# Replacing residues in a nanobody against an Opitutae protein

The target is a plasmid stabilization system protein from Opitutae.

Target sequence: MKKAVKIVPWVVSDDLQAIYDYHRCFSAEKAERILEEFDRIVALIELNPSLFHERDAGWRVYPFESGTYLLYYRELETMWLVAGVFHARRHPHWIRNLLGQRR

Starting nanobody, numbered sequentially along the chain: QVQLVESGGRLVQTGGSLRLSCAASGDTFRSYIMGWFRQAPGKEREFVAAISKFGAVTYYADSVAGRFTISRDNAKNTVALQMNSLKPEDTAIYYCAASESWSNLDNADYWGQGTQVTVSS

The predicted pose of the binder on its target:
Amino acid sequence: MKKAVKIVPWVVSDDLQAIYDYHRCFSAEKAERILEEFDRIVALIELNPSLFHERDAGWRVYPFESGTYLLYYRELETMWLVAGVFHARRHPHWIRNLLGQRR
Amino acid sequence: QVQLVESGGRLVQTGGSLRLSCAASGDTFRSYIMGWFRQAPGKEREFVAAISKFGAVTYYADSVAGRFTISRDNAKNTVALQMNSLKPEDTAIYYCAASESWSNLDNADYWGQGTQVTVSS
């Protein structure tokens, strides 16, 4: 049995919500495409979670929306955890600190 | 081109639980965002919950958040609504809906006929 993929609640309520709200001001269609791309990425991870290489301290990173956003996930003992979606220009130390809080 | 059939509605006491199911037939089920709506007597139809095409994104009305859970099974072409801690104000006809977009969910392309949920005091 493959490990389940779990999504930290803040990814939906905070990360995606902020990204959606920002883009909706300019294009509802783009805001919806971002949610669709996220949903598709999670489905890809469920099929093959090891497809993407570890890049930073055990985190795997998937760039989407032409590299504007980075999805962070990692393997835990019983599951794969999707723990963040952040703008690619965010400083890596900020991202690492926030991801540590979401464990 | 999608047909939706809800089931599972019944009479239940306050504080009880109930699981609704919606079976889809026709076009590819995974191409749709799925939602649950409800309509109480004398009120307009209101949003309850929605789930994205692959299930990673869910949204809930404030009135049901924490009590209801939407899920889907794309292999069986079903969507479910687990309803816990039921209250009399949850009494309504519950409708399953399918839409290609989030912005059109309130005016979804496909609707079921509804299933009655009654929560007694």

All structures and outcomes here are computed predictions, not measurements, and real binding may differ.

## Trial 1

The starting nanobody is the first reference. What does the replacement S101T in its CDR3 loop do?

Prediction: It is expected to diminish binding sharply. Binder S101 only grazes target E32, yet with threonine the nanobody cannot be placed reliably. A branched side chain may disturb the loop, though the contacts do not explain the loss.

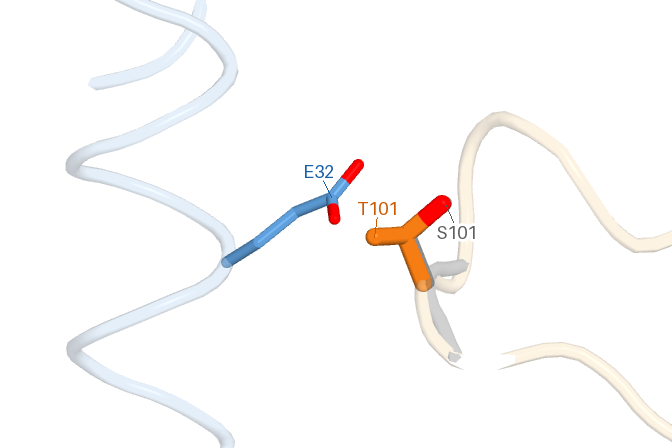
S101T near target E32, overlaid on the reference pose, with the old side chain gray, the new one orange and target residues blue. Dashes in these pictures mark polar contacts in a single prediction; the text follows the consensus of the predictions, so the two can differ.

## Trial 2

What happens when A56D in CDR2 is paired with S101Y?

Prediction: Modelled binding is greatly diminished, and no dependable pose emerges. Binder A56 rests against target F38, D39 and V42, so aspartate would plausibly bring negative charge beside both an acid and nonpolar side chains. The bulky tyrosine at 101 may also contribute.

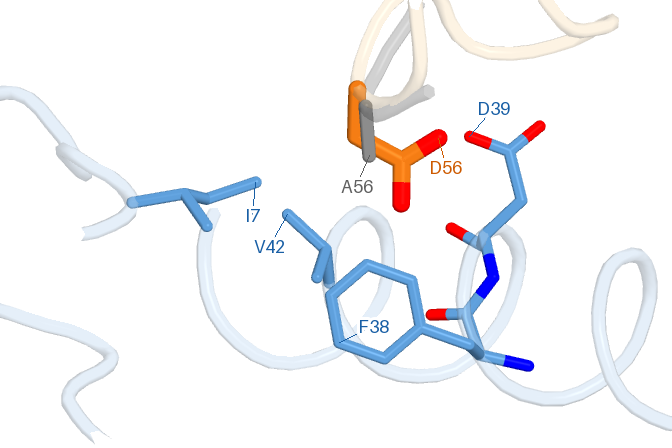
A56D overlaid on the reference pose, with target I7, F38, D39 and V42.

## Trial 3

How does the CDR2 replacement S52T fare?

Prediction: This change is predicted to diminish binding severely. Binder S52 sits against target D39 and hydrogen-bonds to it, whereas the variant has no trustworthy placement. Threonine keeps the hydroxyl, so its extra methyl may not fit.

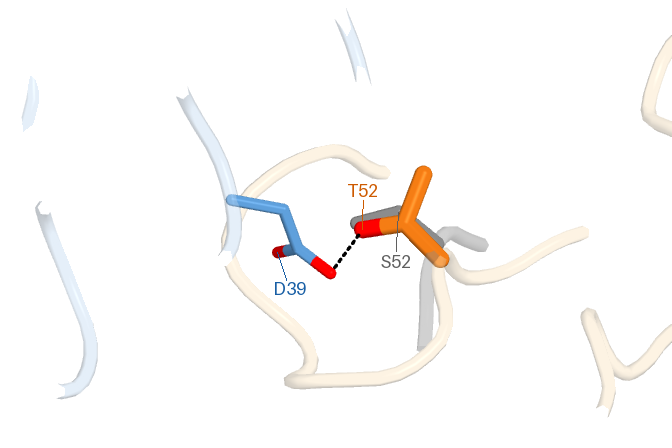
S52T beside target D39.

## Trial 4

What follows from combining K53Y and V57I in CDR2 with S99Y in CDR3?

Prediction: Together they diminish computed binding. The nanobody adopts a different pose. Binder K53 had a salt bridge to target E36 and a backbone hydrogen bond to D39; tyrosine instead lies against target I7 and V42. Binder residue 57 leaves target F38 and merely brushes D39 and A43, while position 99 has no lasting contact either way. Losing the charge pair is one possible cause.

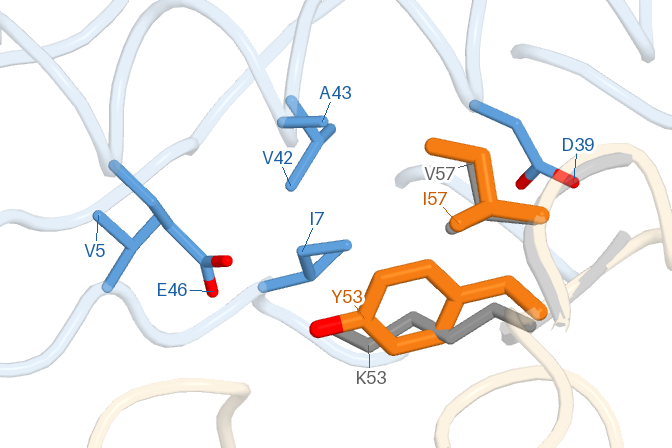
K53Y and V57I, with the old binder overlaid on the new pose near target I7, D39, V42 and A43.

## Trial 5

What is the effect of R30S in CDR1?

Prediction: R30S is predicted to boost binding, and this variant becomes the reference. Neither arginine nor serine touches the target consistently, and binder W102 loses its backbone hydrogen bond to target E32. The contacts leave the gain unexplained.

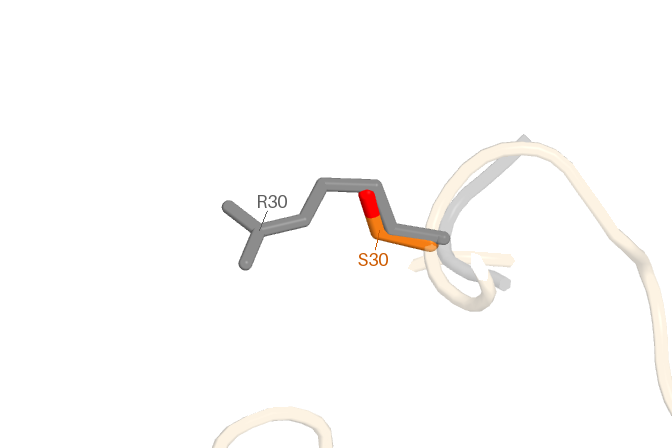
R30S, with no target residue close enough to draw.

## Trial 6

How does the nanobody respond to S31D in CDR1 with V57I and Y59Q in CDR2?

Prediction: The combination boosts modelled binding, and all three replacements enter the reference. Binder V57 rested on target F38 alone, while the larger isoleucine also reaches L16 and L35. Binder position 31 remains out of steady contact, and position 59 gives up faint contacts with target Q17 and L35. Elsewhere, binder K53 settles against target E36, and binder W102 regains its backbone bond to target E32. Fuller coverage of the hydrophobic patch is a plausible explanation, although V57I is not tested alone.

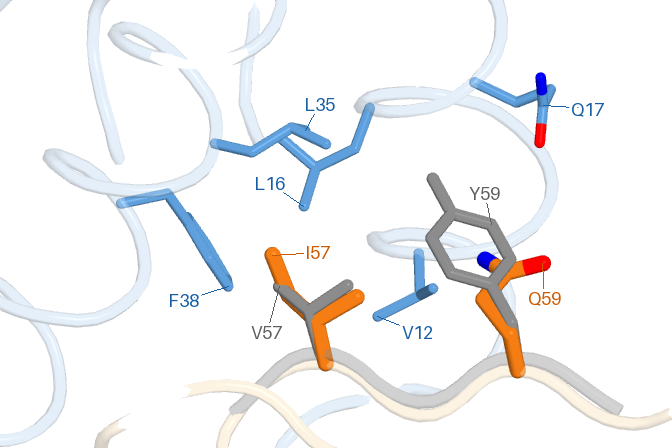
V57I and Y59Q among target V12, L16, Q17, L35 and F38.

## Trial 7

What do the neighboring CDR2 replacements F54R and G55H do?

Prediction: They are expected to diminish binding, so the reference stands. At binder position 54, arginine keeps the contacts with target D39 but trades A43 for R40, bringing two positive charges together. Histidine loses the backbone bond from binder G55 to target D39 and only skims D39 and E46. Binder S52 and A56 also lose some packing, though W102 gains contact with target L35. Repulsion and a distorted loop could both matter.

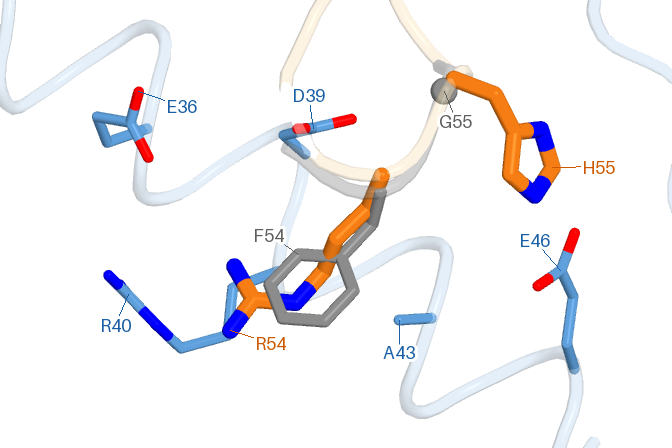
F54R and G55H near target D39, R40, A43 and E46.

## Trial 8

What comes of pairing F54Y in CDR2 with S103G in CDR3?

Prediction: A boost in binding is predicted, and both replacements join the reference. Tyrosine retains phenylalanine's contacts with target D39 and A43 and reaches R40 without adding charge. Glycine preserves serine's backbone bond to target E32. Binder S101 now presses against target E32, and binder W102 against target L35. Glycine may let CDR3 settle closer, but the two replacements' contributions cannot be separated.

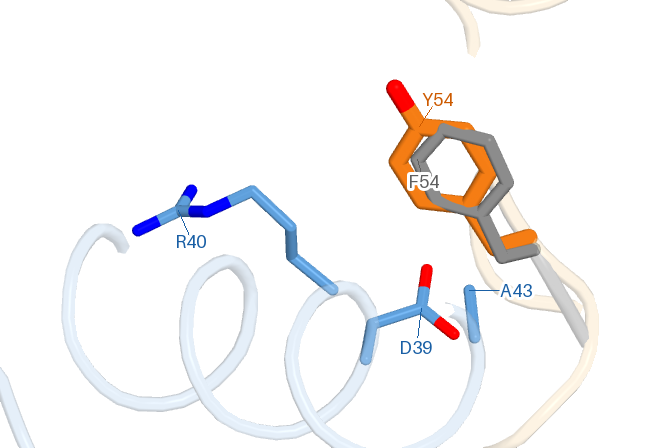
F54Y with target D39, R40 and A43.

## Trial 9

How does a nanobody carrying S52R, Y54A and G103N compare with the reference?

Prediction: Its computed binding is greatly diminished, with no reliable pose. In the reference, binder S52 and Y54 engage target D39, and binder G103 bonds to target E32. Arginine could complement an acid but may be too large at 52, while alanine removes a ring and asparagine restricts the backbone. Any of these could contribute.

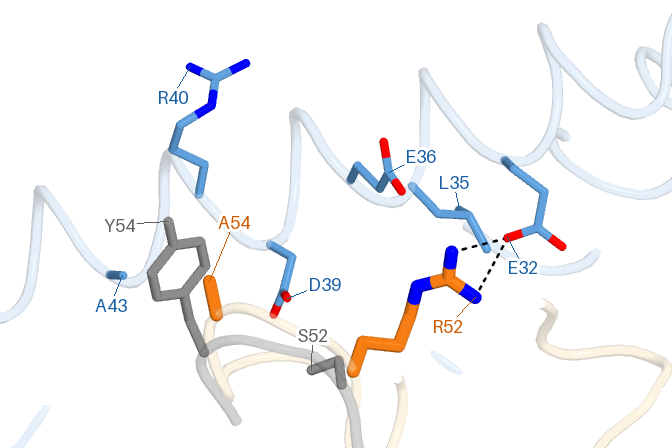
Y54A and S52R near target L35, E36, D39, R40 and A43.

## Trial 10

What does W102V in CDR3 do alone?

Prediction: Valine is predicted to diminish binding steeply. Binder W102 lies against target E32 and L35 and makes a backbone hydrogen bond to E32, whereas valine scarcely reaches E32. Binder S101 exchanges its packing against that glutamate for a hydrogen bond. Valine seems too small to cover this stretch of helix.

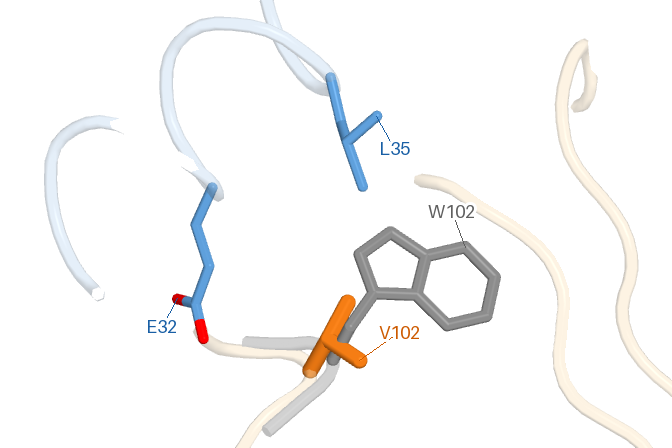
W102V beside target E32 and L35.

## Trial 11

And W102Y at the same position?

Prediction: Tyrosine also strongly diminishes expected binding. It keeps the backbone bond to target E32, lies against E32 and L35, and adds E36, but binder S101 loses its packing against target E32. These modest changes hardly explain so large a drop. Tryptophan's particular shape may support the surrounding loop.

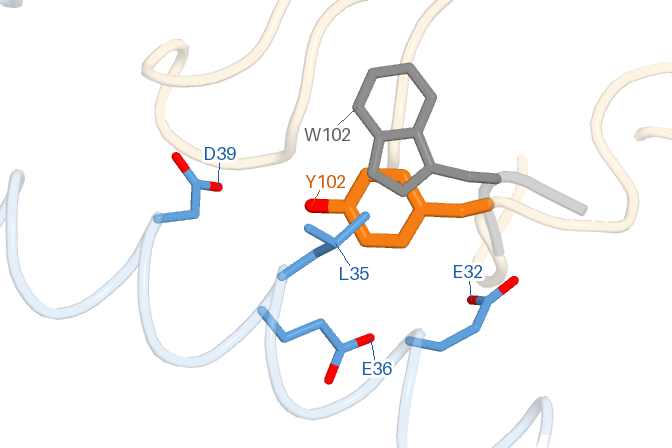
W102Y with target E32, L35, E36 and D39.

## Trial 12

What results from making K53Y, I57L and G103N together in the binder?

Prediction: Binding is predicted to diminish greatly. The pose shifts, and binder position 53 loses its salt bridge to target E36. Leucine at 57 keeps target F38 but misses L16 and L35, suggesting that shape matters as well as hydrophobicity. Asparagine at 103 hydrogen-bonds to target Y20 and E32 in place of glycine's backbone bond, while binder A56 and W102 lose their packing against target F38 and L35, respectively. The new polar contacts apparently cannot offset these losses.

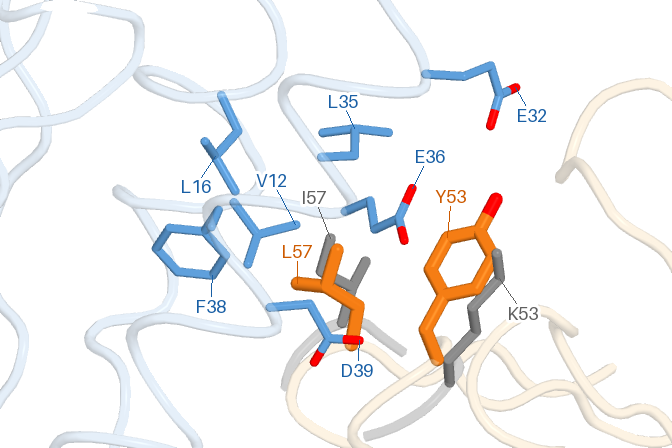
I57L and K53Y among target L16, L35, E36, F38 and D39.

## Trial 13

What if Y54F and I57V restore the nanobody's starting residues at those positions?

Prediction: The pair sharply diminishes modelled binding. Phenylalanine gives up target R40, and valine retains target F38 but loses L16 and L35. Binder S101 and W102 also lose their packing against target E32 and L35, respectively. This fits a role for isoleucine on the hydrophobic patch, without isolating it.

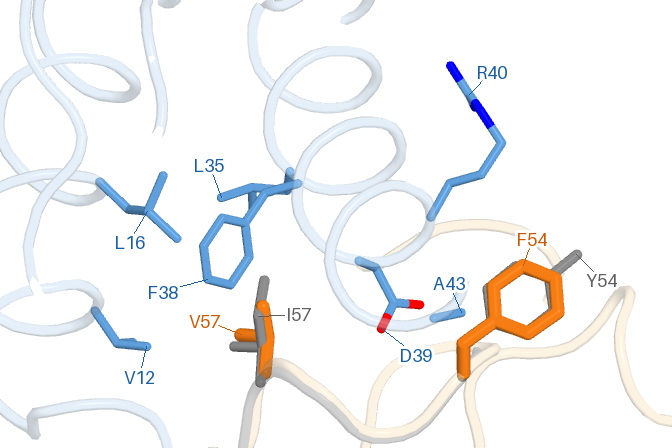
Y54F and I57V near target L16, L35, F38, D39, R40 and A43.

## Trial 14

How do the binder replacements Y54H, G55R and W102H act together?

Prediction: They are expected to diminish binding by a wide margin. Histidine at 54 loses target R40, and arginine at 55 exchanges the backbone bond to target D39 for a salt bridge with E46. Histidine at 102 keeps tryptophan's contacts and adds a hydrogen bond to target E32, but binder S101 loses its packing there and G103 its backbone bond. The loops' fit may matter more than the added polar interactions.

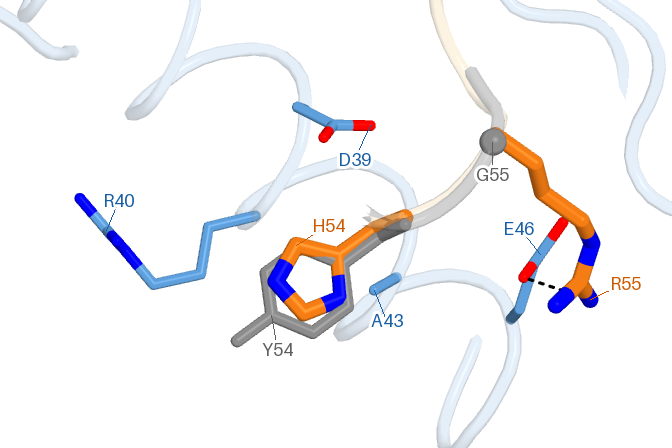
Y54H and G55R with target D39, R40, A43 and E46.

## Trial 15

What happens when the binder takes both K53Y and W102Y?

Prediction: Computed binding diminishes drastically, and no credible pose is found. The pair removes the lysine that bridges to target E36 and the tryptophan that covers target E32 and L35. W102Y was already costly alone, so the share due to K53Y is unknown.

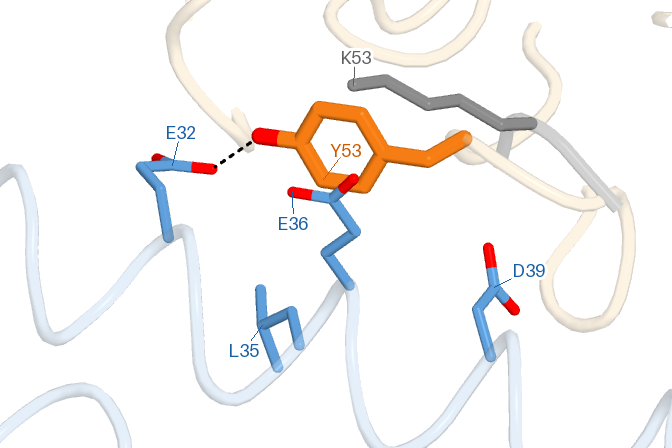
K53Y near target E32, L35, E36 and D39.

## Trial 16

What is the effect of Y54Q in CDR2?

Prediction: Binding is predicted to stay about the same, and the reference keeps tyrosine. Glutamine maintains the backbone bond to target D39 and the packing against D39 and A43, but loses R40. Neither an aromatic ring nor the contact with target R40 therefore appears essential.

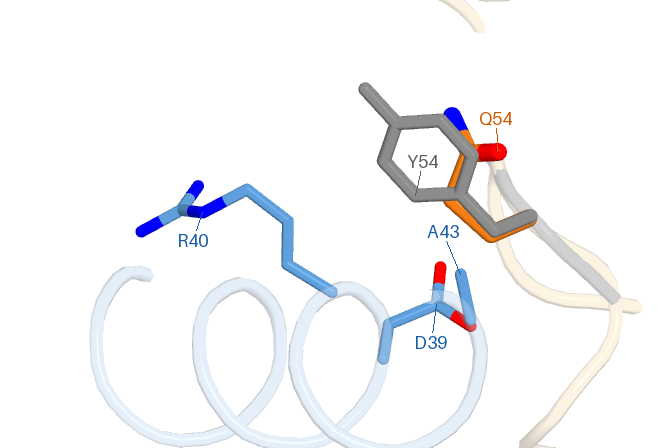
Y54Q beside target D39, R40 and A43.

## The final design and what the target wants

The best design comes from trial 8 and carries R30S, S31D, F54Y, V57I, Y59Q and S103G. Together these are predicted to boost binding greatly over the start, and the interface is modelled with confidence.

Final sequence: QVQLVESGGRLVQTGGSLRLSCAASGDTFSDYIMGWFRQAPGKEREFVAAISKYGAITQYADSVAGRFTISRDNAKNTVALQMNSLKPEDTAIYYCAASESWGNLDNADYWGQGTQVTVSS

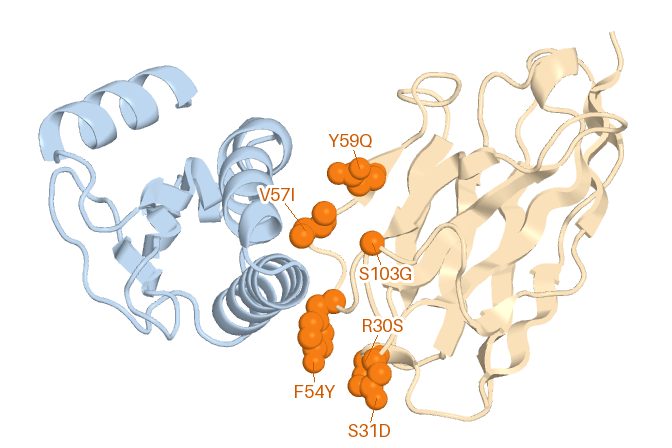
The final complex, with the target pale blue, the binder pale orange and side chains that differ from the start as orange spheres.

The predictions favor a CDR2 loop that grips target D39 through binder S52 and backbone hydrogen bonds from positions 53 to 56. Small residues appear to suit 52, 55 and 56, and lysine at 53 complements target E36. Binder position 54 accepts uncharged tyrosine or glutamine, while isoleucine at 57 spans target L16, L35 and F38.

In CDR3, they favor tryptophan at 102 against target E32 and L35, flanked by serine at 101 and glycine at 103.

The clearest things to avoid, each predicted to be costly alone, are threonine at binder positions 52 or 101 and valine or tyrosine at 102. Combined replacements also argue, less directly, against tyrosine at 53, positive charge near target R40, bulk at binder position 55, an acid at 56, and valine or leucine at 57.